# Fitting a minibinder to the helical surface of NsrR

How do you cover a hydrophobic surface while accommodating the charges around it? This site on the HTH-type transcriptional regulator NsrR (Alphaproteobacteria, residues 1–128) presented helices bearing leucine, valine, alanine and phenylalanine, with both acidic and basic side chains nearby.

Target sequence: MKITQFTDFSIRLLIYLSRHRDRVVTVREVAEYYDISAEHLKKIVRSLADLGHVQTVRGKHGGLRLGREPRDIALGHLFRQQENLALLPCHEPCDTCPIVECKLRSLVDNALMAFLAVFDGKTLADVI

Starting 83-residue minibinder: SLSEKTIRLVRFMFEMGIRIAEKEGNEELRREFEESRKFFEDAVNGEDNYADGDIEDDIMEAIEDLARLNKKLAKFLKEKKNQ

Predicted complex (target, then binder):
């Protein structure tokens, strides 16, 4: 699975919940809709619930619902929380790194900073 | 020399750029992202069939393009929002 799969499925789950706000949605329902394992989805739900973006409902008729309004779910912050994007292993200064590898890290950092700027002011509401 | 984690991050940025440009109806920018992604993939997946360091230069060029394209996309979205 790709390094970004967790974030991709997080966004998909949030979109699904935003489209079914009239009811509580089960983990099984979402897992079947996107064809992903329920165990993987449960880890995503836990992460999003810790951030307050998803609310879990206990009991026989329990499940998931959106924990915030879509306009209040900032995508840029979600990416930073879900992925280690700002903490790349090669981000630190290195006295022994080859100049080519140091240039590559600098270029990746520049691309990442510009990428995060794409999401400045973007919320879940902007991608529904 | 790029780590697998870094390669996956670069791929993710290309994929998201393509998706966003397509959703916003900016076909020119979508095409630019796609072309640079193909160039990056050719460089990363290219076997070492060449006698010099052209592969590393191509990788750096592709990532430099990605940064430029991300800036263009961010500017486009900002200007569209202000209209």
């Amino acid at each position: 699975m790709k390094i970004t799969q967790f974030t991709d499925f997080s966004i998909r789950l949030l979109i699904y919940l935003s489209r079914h706000r009239d009811r509580v949605v089960t983990v099984r329902e979402v897992a079947e809709y996107y064809d992903i394992s329920a165990e993987h989805l449960k880890k995503i739900v836990r992460s999003l619930a810790d951030l307050g973006h998803v609310q879990t409902v206990r009991g026989k008729h329990g499940g998931l619902r959106l924990g915030r309004e879509p306009r209040d779910i900032a995508l840029g912050h979600l990416f930073r929380q879900q992925e280690n994007l700002a903490l790349l292993p090669c981000h630190e200064p290195c006295d022994t790194c080859p100049i080519v590898e140091c240039k590559l890290r600098s270029l990746v950092d520049n691309a990442l900073m510009a990428f995060l700027a794409v999401f400045d002011g973007k919320t879940l509401a902007d991608v529904i | 020399s790029l780590s697998e984690k870094t390669i996956r991050l670069v791929r993710f940025m290309f994929e998201m750029g393509i998706r966003i440009a397509e959703k916003e109806g900016n076909e020119e920018l979508r095409r630019e992202f796609e072309e640079s992604r193909k160039f990056f993939e050719d460089a990363v997946n290219g076997e070492d069939n060449y006698a010099d360091g052209d592969i590393e230069d191509d990788i750096m060029e592709a990532i430099e393009d990605l940064a430029r394209l991300n800036k263009k996309l961010a500017k486009f979205l900002k200007e569209k929002k202000n209209q």

Every structure and binding effect here came from a prediction model, with nothing measured. A script made each variant from the incumbent, the best design up to that point. Replacements always refer to the binder, and the residues they touched are the target's.

## K5E + E56D + D65I

Binder K5 grazed target N84 and P89, E56 rested on V100, and D65 had no lasting partner. Predicted binding was essentially unchanged, so the starting design stayed. D56 lost V100, E5 brushed K2, and I65 remained unengaged. The pose shifted and binder E15 gained a salt bridge to target R12, so gains may have offset losses.

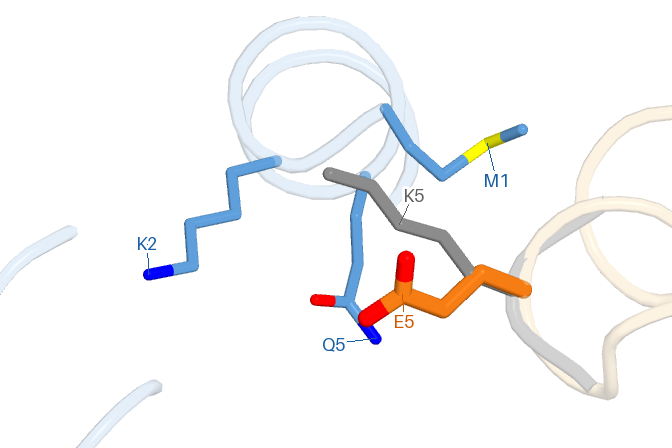
K5E near target M1, K2 and Q5, with the old binder laid onto the new pose (old side chain gray, new orange, target blue). Each close-up shows one of several predicted models, with close polar atoms joined by dashes; some don't hold up in repeat predictions, and the text doesn't count them.

## I20L + E56A + L77F

Binder I20 lay against target F119 and E56 against V100, while L77 just reached V118 and K122. The calculation showed no real preference, and the incumbent remained. L20 kept F119, F77 met its partners more fully, and A56 drew back from V100, possibly an even trade.

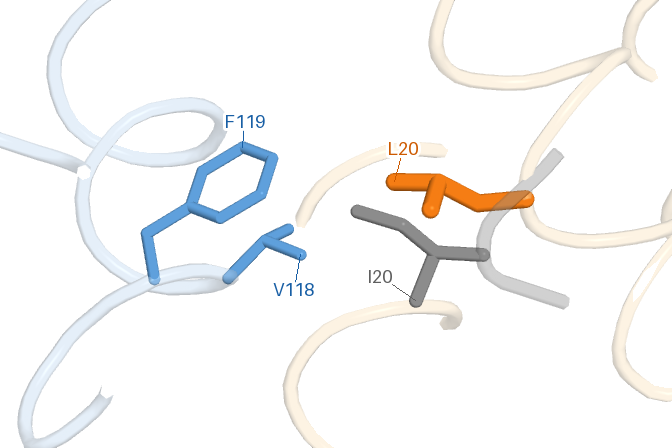
I20L beside target V118 and F119.

## R19N + M60W + N70W

Binder R19 formed a salt bridge with target D8, M60 covered K103, L104 and L107, and N70 touched A114 and F115 while hydrogen-bonding to the A111 backbone. Predicted binding was weaker. No reliable pose emerged, though bulky tryptophans or the removed charge could have been responsible.

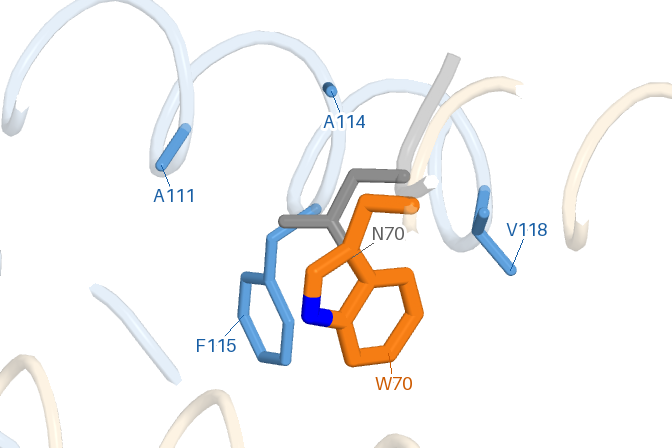
N70W with target A111, A114, F115 and V118.

## K5E + Y50N + N70A

Binder K5 skimmed target N84 and P89, loop residue Y50 had no regular partner, and N70 hydrogen-bonded to the A111 backbone. The calculation favored this variant, which became the incumbent.

A70 gave up the hydrogen bond but kept A114 and F115, E5 grazed the target's N-terminus, and N50 stayed unengaged. The pose shifted, bringing binder F12 onto target D8 and I11. A methyl group may suit this nonpolar helix face better than an amide, although N70A was not tested alone.

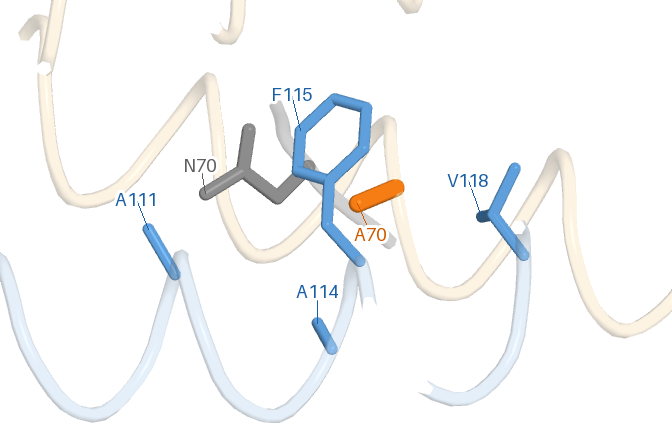
N70A with target A111, A114, F115 and V118.

## F12Y + L66Y + L77V

Binder F12 contacted target D8 and I11, L66 met A111 and F115, and L77 met V118 and K122. Predicted binding was far weaker. The model could not place the binder reliably, so the cost of burying tyrosine hydroxyls was only a possible explanation.

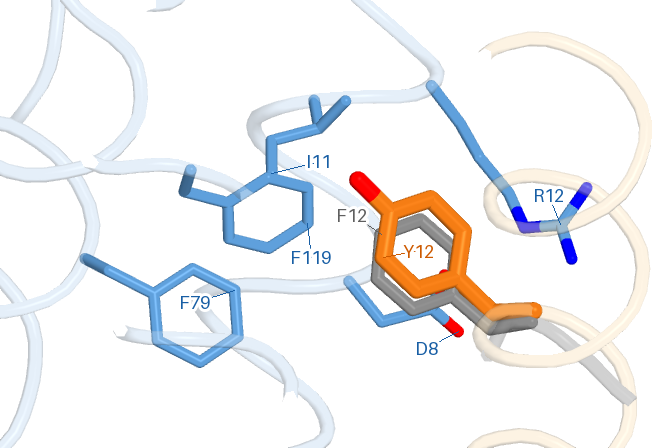
F12Y laid onto the earlier design's pose, near target D8, I11, R12, F79 and F119.

## G17S + S36T + M60E

Binder G17 brushed target F115, S36 had no persistent contact, and M60 spanned V100, K103, L104 and L107. Predicted binding became stronger, and all three replacements were carried forward.

E60 formed a salt bridge with K103 and still lay against L104 and L107. Glutamate plausibly suited this edge by offering methylenes to the leucines and a charge to the lysine. S17 and T36 added no contacts, but binder F12 and M16 settled onto target F115, which may also have helped.

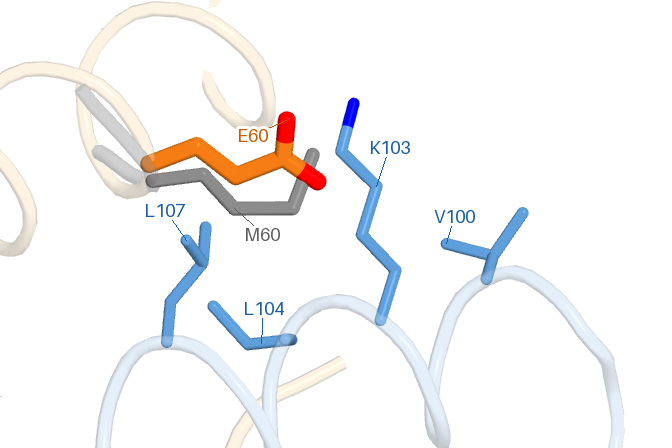
M60E among target V100, K103, L104 and L107.

## I20A + K23E + I63L

Binder I20 touched target V118, K122 and V127, K23 leaned on D126, and I63 sat against L107 and V108. The calculation strongly disfavored the combination. L63 kept the same partners, but A20 met only F119, and E23 disengaged. Reduced hydrophobic cover and repulsion from target D126 were plausible causes.

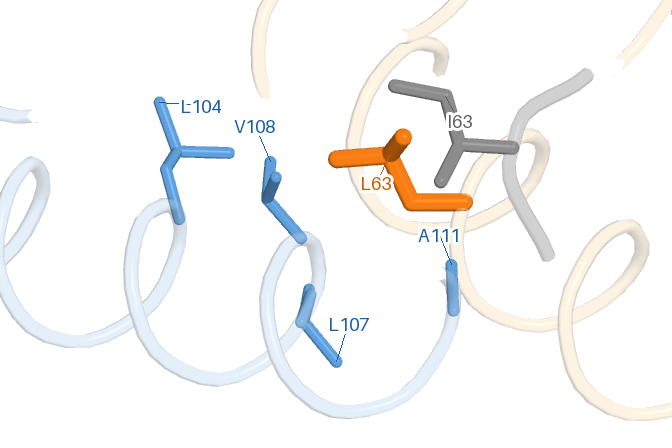
I63L near target L104, L107, V108 and A111.

## L9Y + M13V + E64L

Binder L9 nestled against target M1, K2, I3 and L112, M13 against A111, L112 and F115, and E64 against L107. Predicted binding weakened sharply, leaving no trustworthy pose. Valine may have lacked methionine's reach, or tyrosine may have crowded the target's N-terminus.

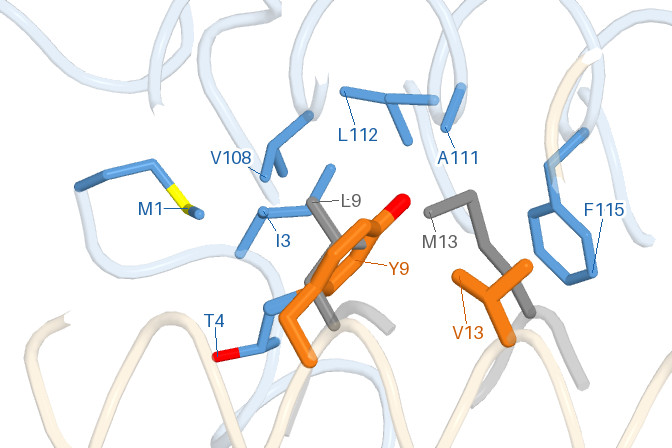
L9Y and M13V near target M1, I3, A111, L112 and F115.

## M13R + I20S + E24R

Binder M13 occupied the patch around target L112, I20 met V118, K122 and V127, and E24 formed a salt bridge with K122. This variant was heavily disfavored by the calculation. Its pose was uncertain, but a charge on a nonpolar patch and an arginine facing lysine were both likely liabilities.

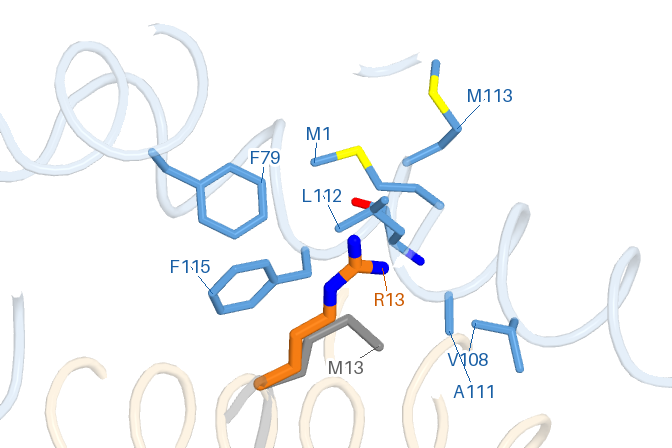
M13R laid onto the earlier design's pose, near target F79, A111, L112 and F115.

## E15D + E60Y + I63M

Binder E15 and E60 paired with target R12 and K103, respectively, while I63 touched L107 and V108. Much weaker predicted binding followed. D15 kept its salt bridge, Y60 traded its own for a hydrogen bond to the V100 backbone, and M63 lost L107. The new bond apparently did not repay those losses.

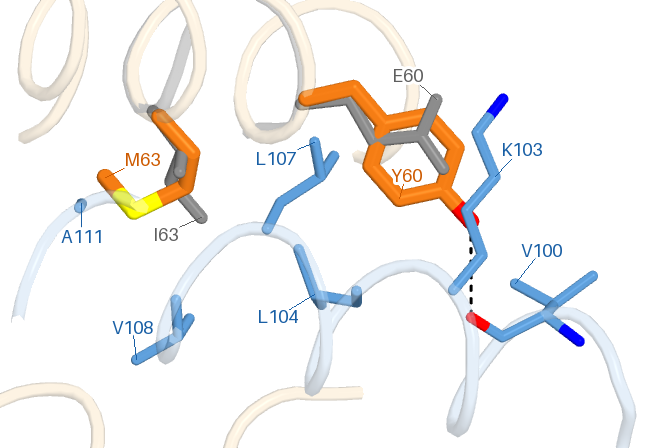
E60Y and I63M along target V100, K103, L107 and V108.

## L9F + M13Y + A70M

Binder L9 and M13 shared target L112, and A70 faced A114. Predicted binding was far weaker, with no dependable placement. Every replacement added bulk, which may have held the helices apart.

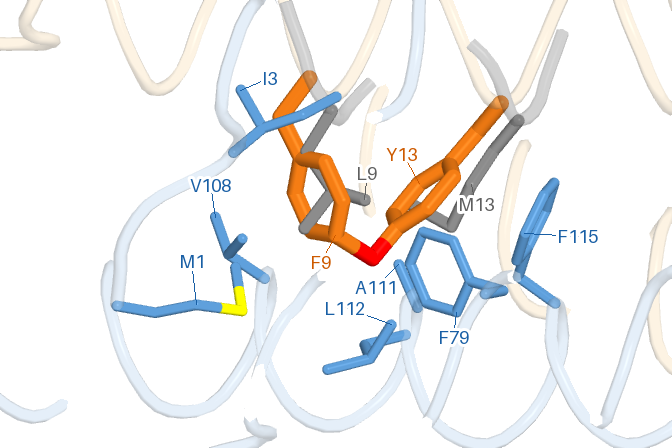
L9F and M13Y near target I3, F79, L112 and F115.

## R8K + E60Q + I63F

Binder R8 lay along target I3, Q5 and D8, E60 paired with K103, and I63 contacted L107 and V108. The calculation disfavored this set by a wide margin. F63 added L104, but K8 merely grazed Q5, and Q60 retained only L107. As with E60Y, the result suggested that the negative charge was useful, without isolating it.

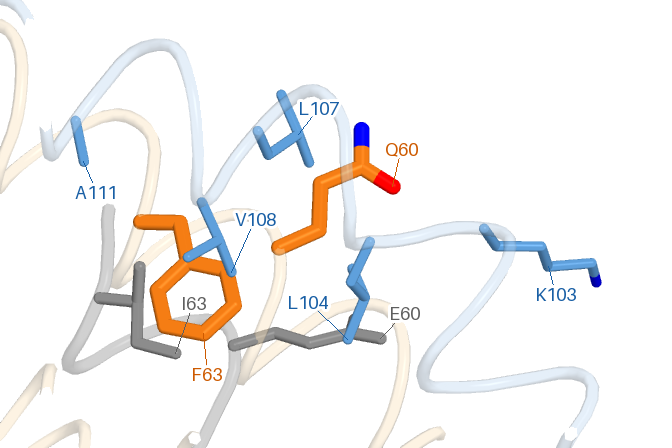
I63F and E60Q beside target K103, L104, L107 and V108.

## S3Y + M13L + K23H

Binder S3 skimmed target K2, M13 covered A111, L112 and F115, and K23 touched D126. Predicted binding came out much weaker. Yet L13 kept the same partners, Y3 brushed L104, and H23 hydrogen-bonded to the backbones of A125 and D126. Contacts elsewhere were both gained and lost, and did not clearly explain the drop.

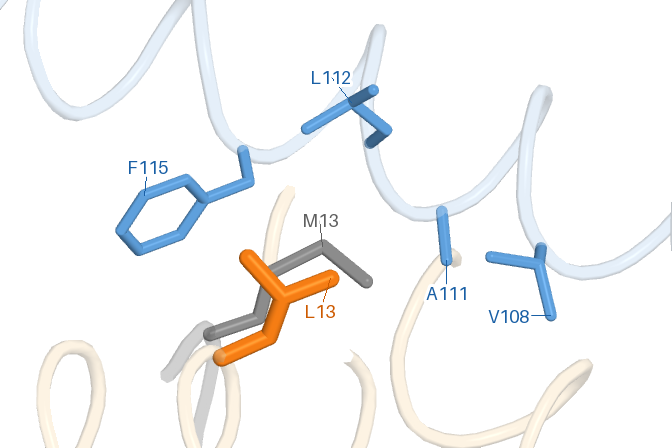
M13L against target V108, A111, L112 and F115.

## L2V + V10Y + K23A

Binder L2 rested on target L104, V10 just reached V108, and K23 met D126. The variant was strongly disfavored by the calculation and had no convincing pose. Tyrosine may have been too large, or the shortened side chains may have given up useful packing.

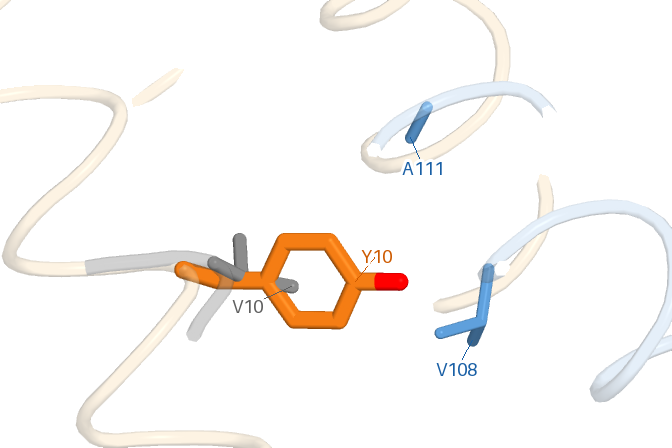
V10Y near target V108 and A111.

## A70N + K71R + K81A

Binder A70 and K71 both touched target A114, while K81 had no steady partner. Predicted binding was weaker. The restored N70 reached A114, F115 and V118, whereas R71 only grazed A114 and A81 remained unengaged. This fitted a preference for alanine at position 70, though K71R could also have contributed.

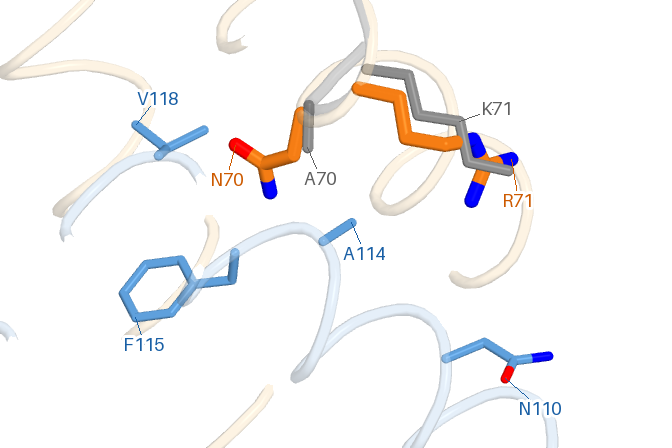
A70N and K71R near target N110, A114, F115 and V118.

## L9A + R19T + K23L

Binder L9 linked the target's N-terminus with L112, and K23 met D126. Binder R19 hydrogen-bonded to the V127 backbone, despite lying near the target's own R19. Predicted binding became far weaker. A9 retained only I3, and neither T19 nor L23 held a contact, probably loosening both ends of helix 1.

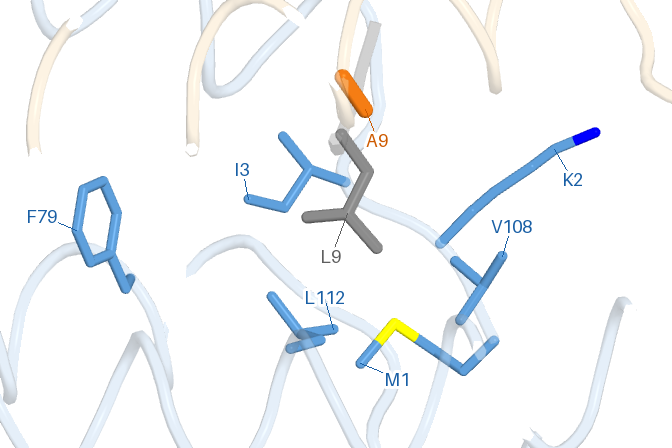
L9A near target M1, K2, I3 and L112.

## M13F + K23Y + L77Q

Binder M13 sat on target A111, L112 and F115, K23 touched D126, and L77 brushed V118 and K122. The calculation heavily disfavored this variant. No credible pose was found, but a rigid ring may have fitted poorly where flexible methionine had been.

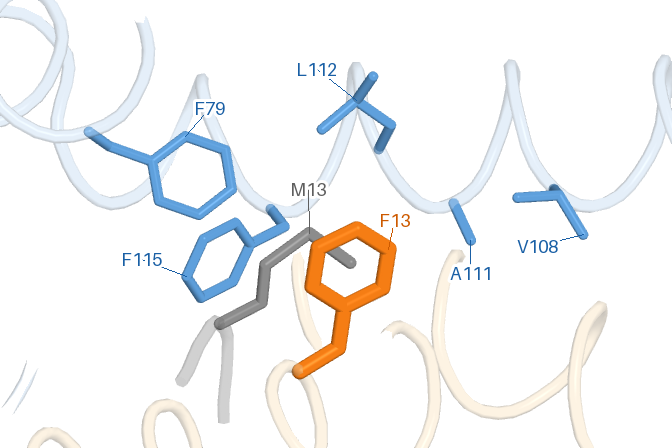
M13F among target F79, V108, A111, L112 and F115.

## F12M + I20L + E64R

Binder F12 contacted target I3, I11, F79, F115 and F119, I20 met V118, K122 and V127, and E64 lay on L107. Predicted binding was stronger, making this the new incumbent.

M12 settled against T7 and F79, L20 against F119 and K122, and R64 kept L107. Binder M16 also gained target I11, so a flexible residue at position 12 may have let its neighbor fit better. I20L had earlier appeared in a neutral variant, and no single replacement could be credited.

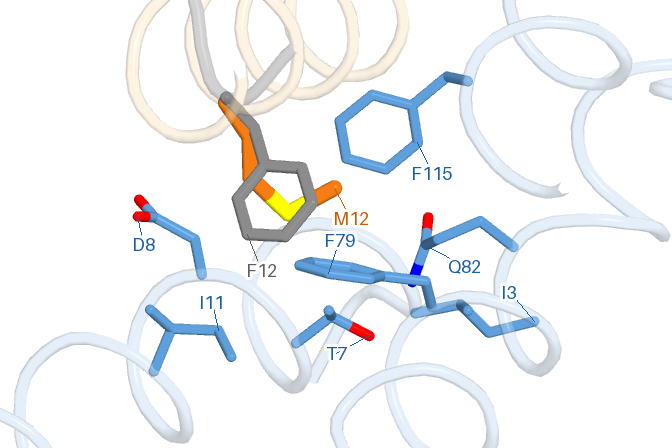
F12M near target T7, I11, F79 and F115.

## S1T + L66S + L73E

Binder S1 grazed target E101, L66 rested on A111, and L73 on V118. The calculation disfavored the change, and the incumbent stood. T1 still grazed E101, but S66 scarcely reached A111 and E73 lay against nonpolar V118. Poorer hydrophobic cover was the likely cost.

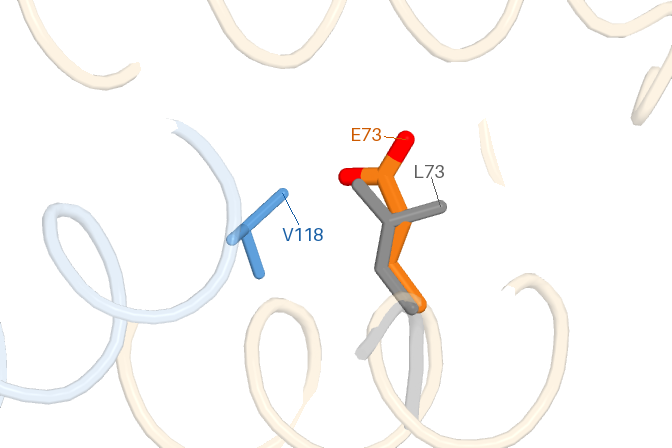
L73E beside target V118.

## The resulting design and what the predictions favored

The best design came from the F12M + I20L + E64R variant, which also carried K5E + Y50N + N70A and G17S + S36T + M60E. Its predicted binding was far stronger than the starting design's, and its interface was modelled with confidence.

Final sequence: SLSEETIRLVRMMFEMSIRLAEKEGNEELRREFEETRKFFEDAVNGEDNNADGDIEDDIEEAIRDLARLAKKLAKFLKEKKNQ

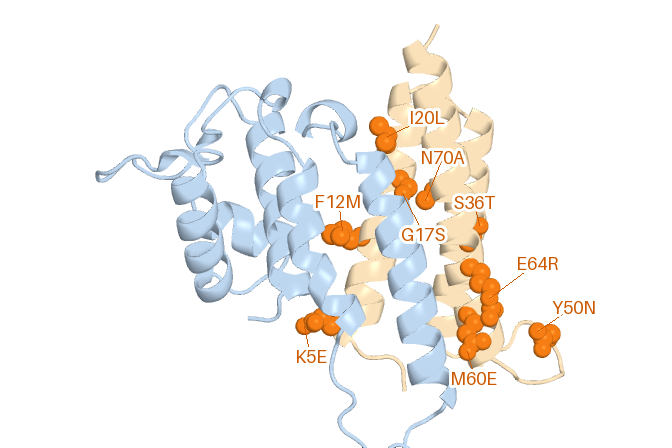
The final complex, with the target pale blue, the binder pale orange, and side chains that differ from the start as orange spheres.

The predictions favored an aliphatic face built from binder helices 1 and 3. On helix 1, L9, M12, M13, M16 and L20 covered the region around target I11, F79, L112, F115 and F119. On helix 3, I63, L66 and L73 followed the target helix from L107 to V118, with small A67 and A70 opposite target A111 and A114.

At the rim, the favored design used long, charged side chains: binder R8 at target D8, E24 at K122, K23 at D126, and R19 at the V127 backbone. Binder E60 was also retained, although its salt bridge to target K103 was absent from the final model.

Because replacements came in groups, preferences at single positions remained inferences. Every variant that replaced binder L9, M13, K23 or I63 was strongly disfavored. The predictions argued against aromatic rings at positions 9 and 13, bulk at 70, removing the charge from E60, and polar residues within the hydrophobic face.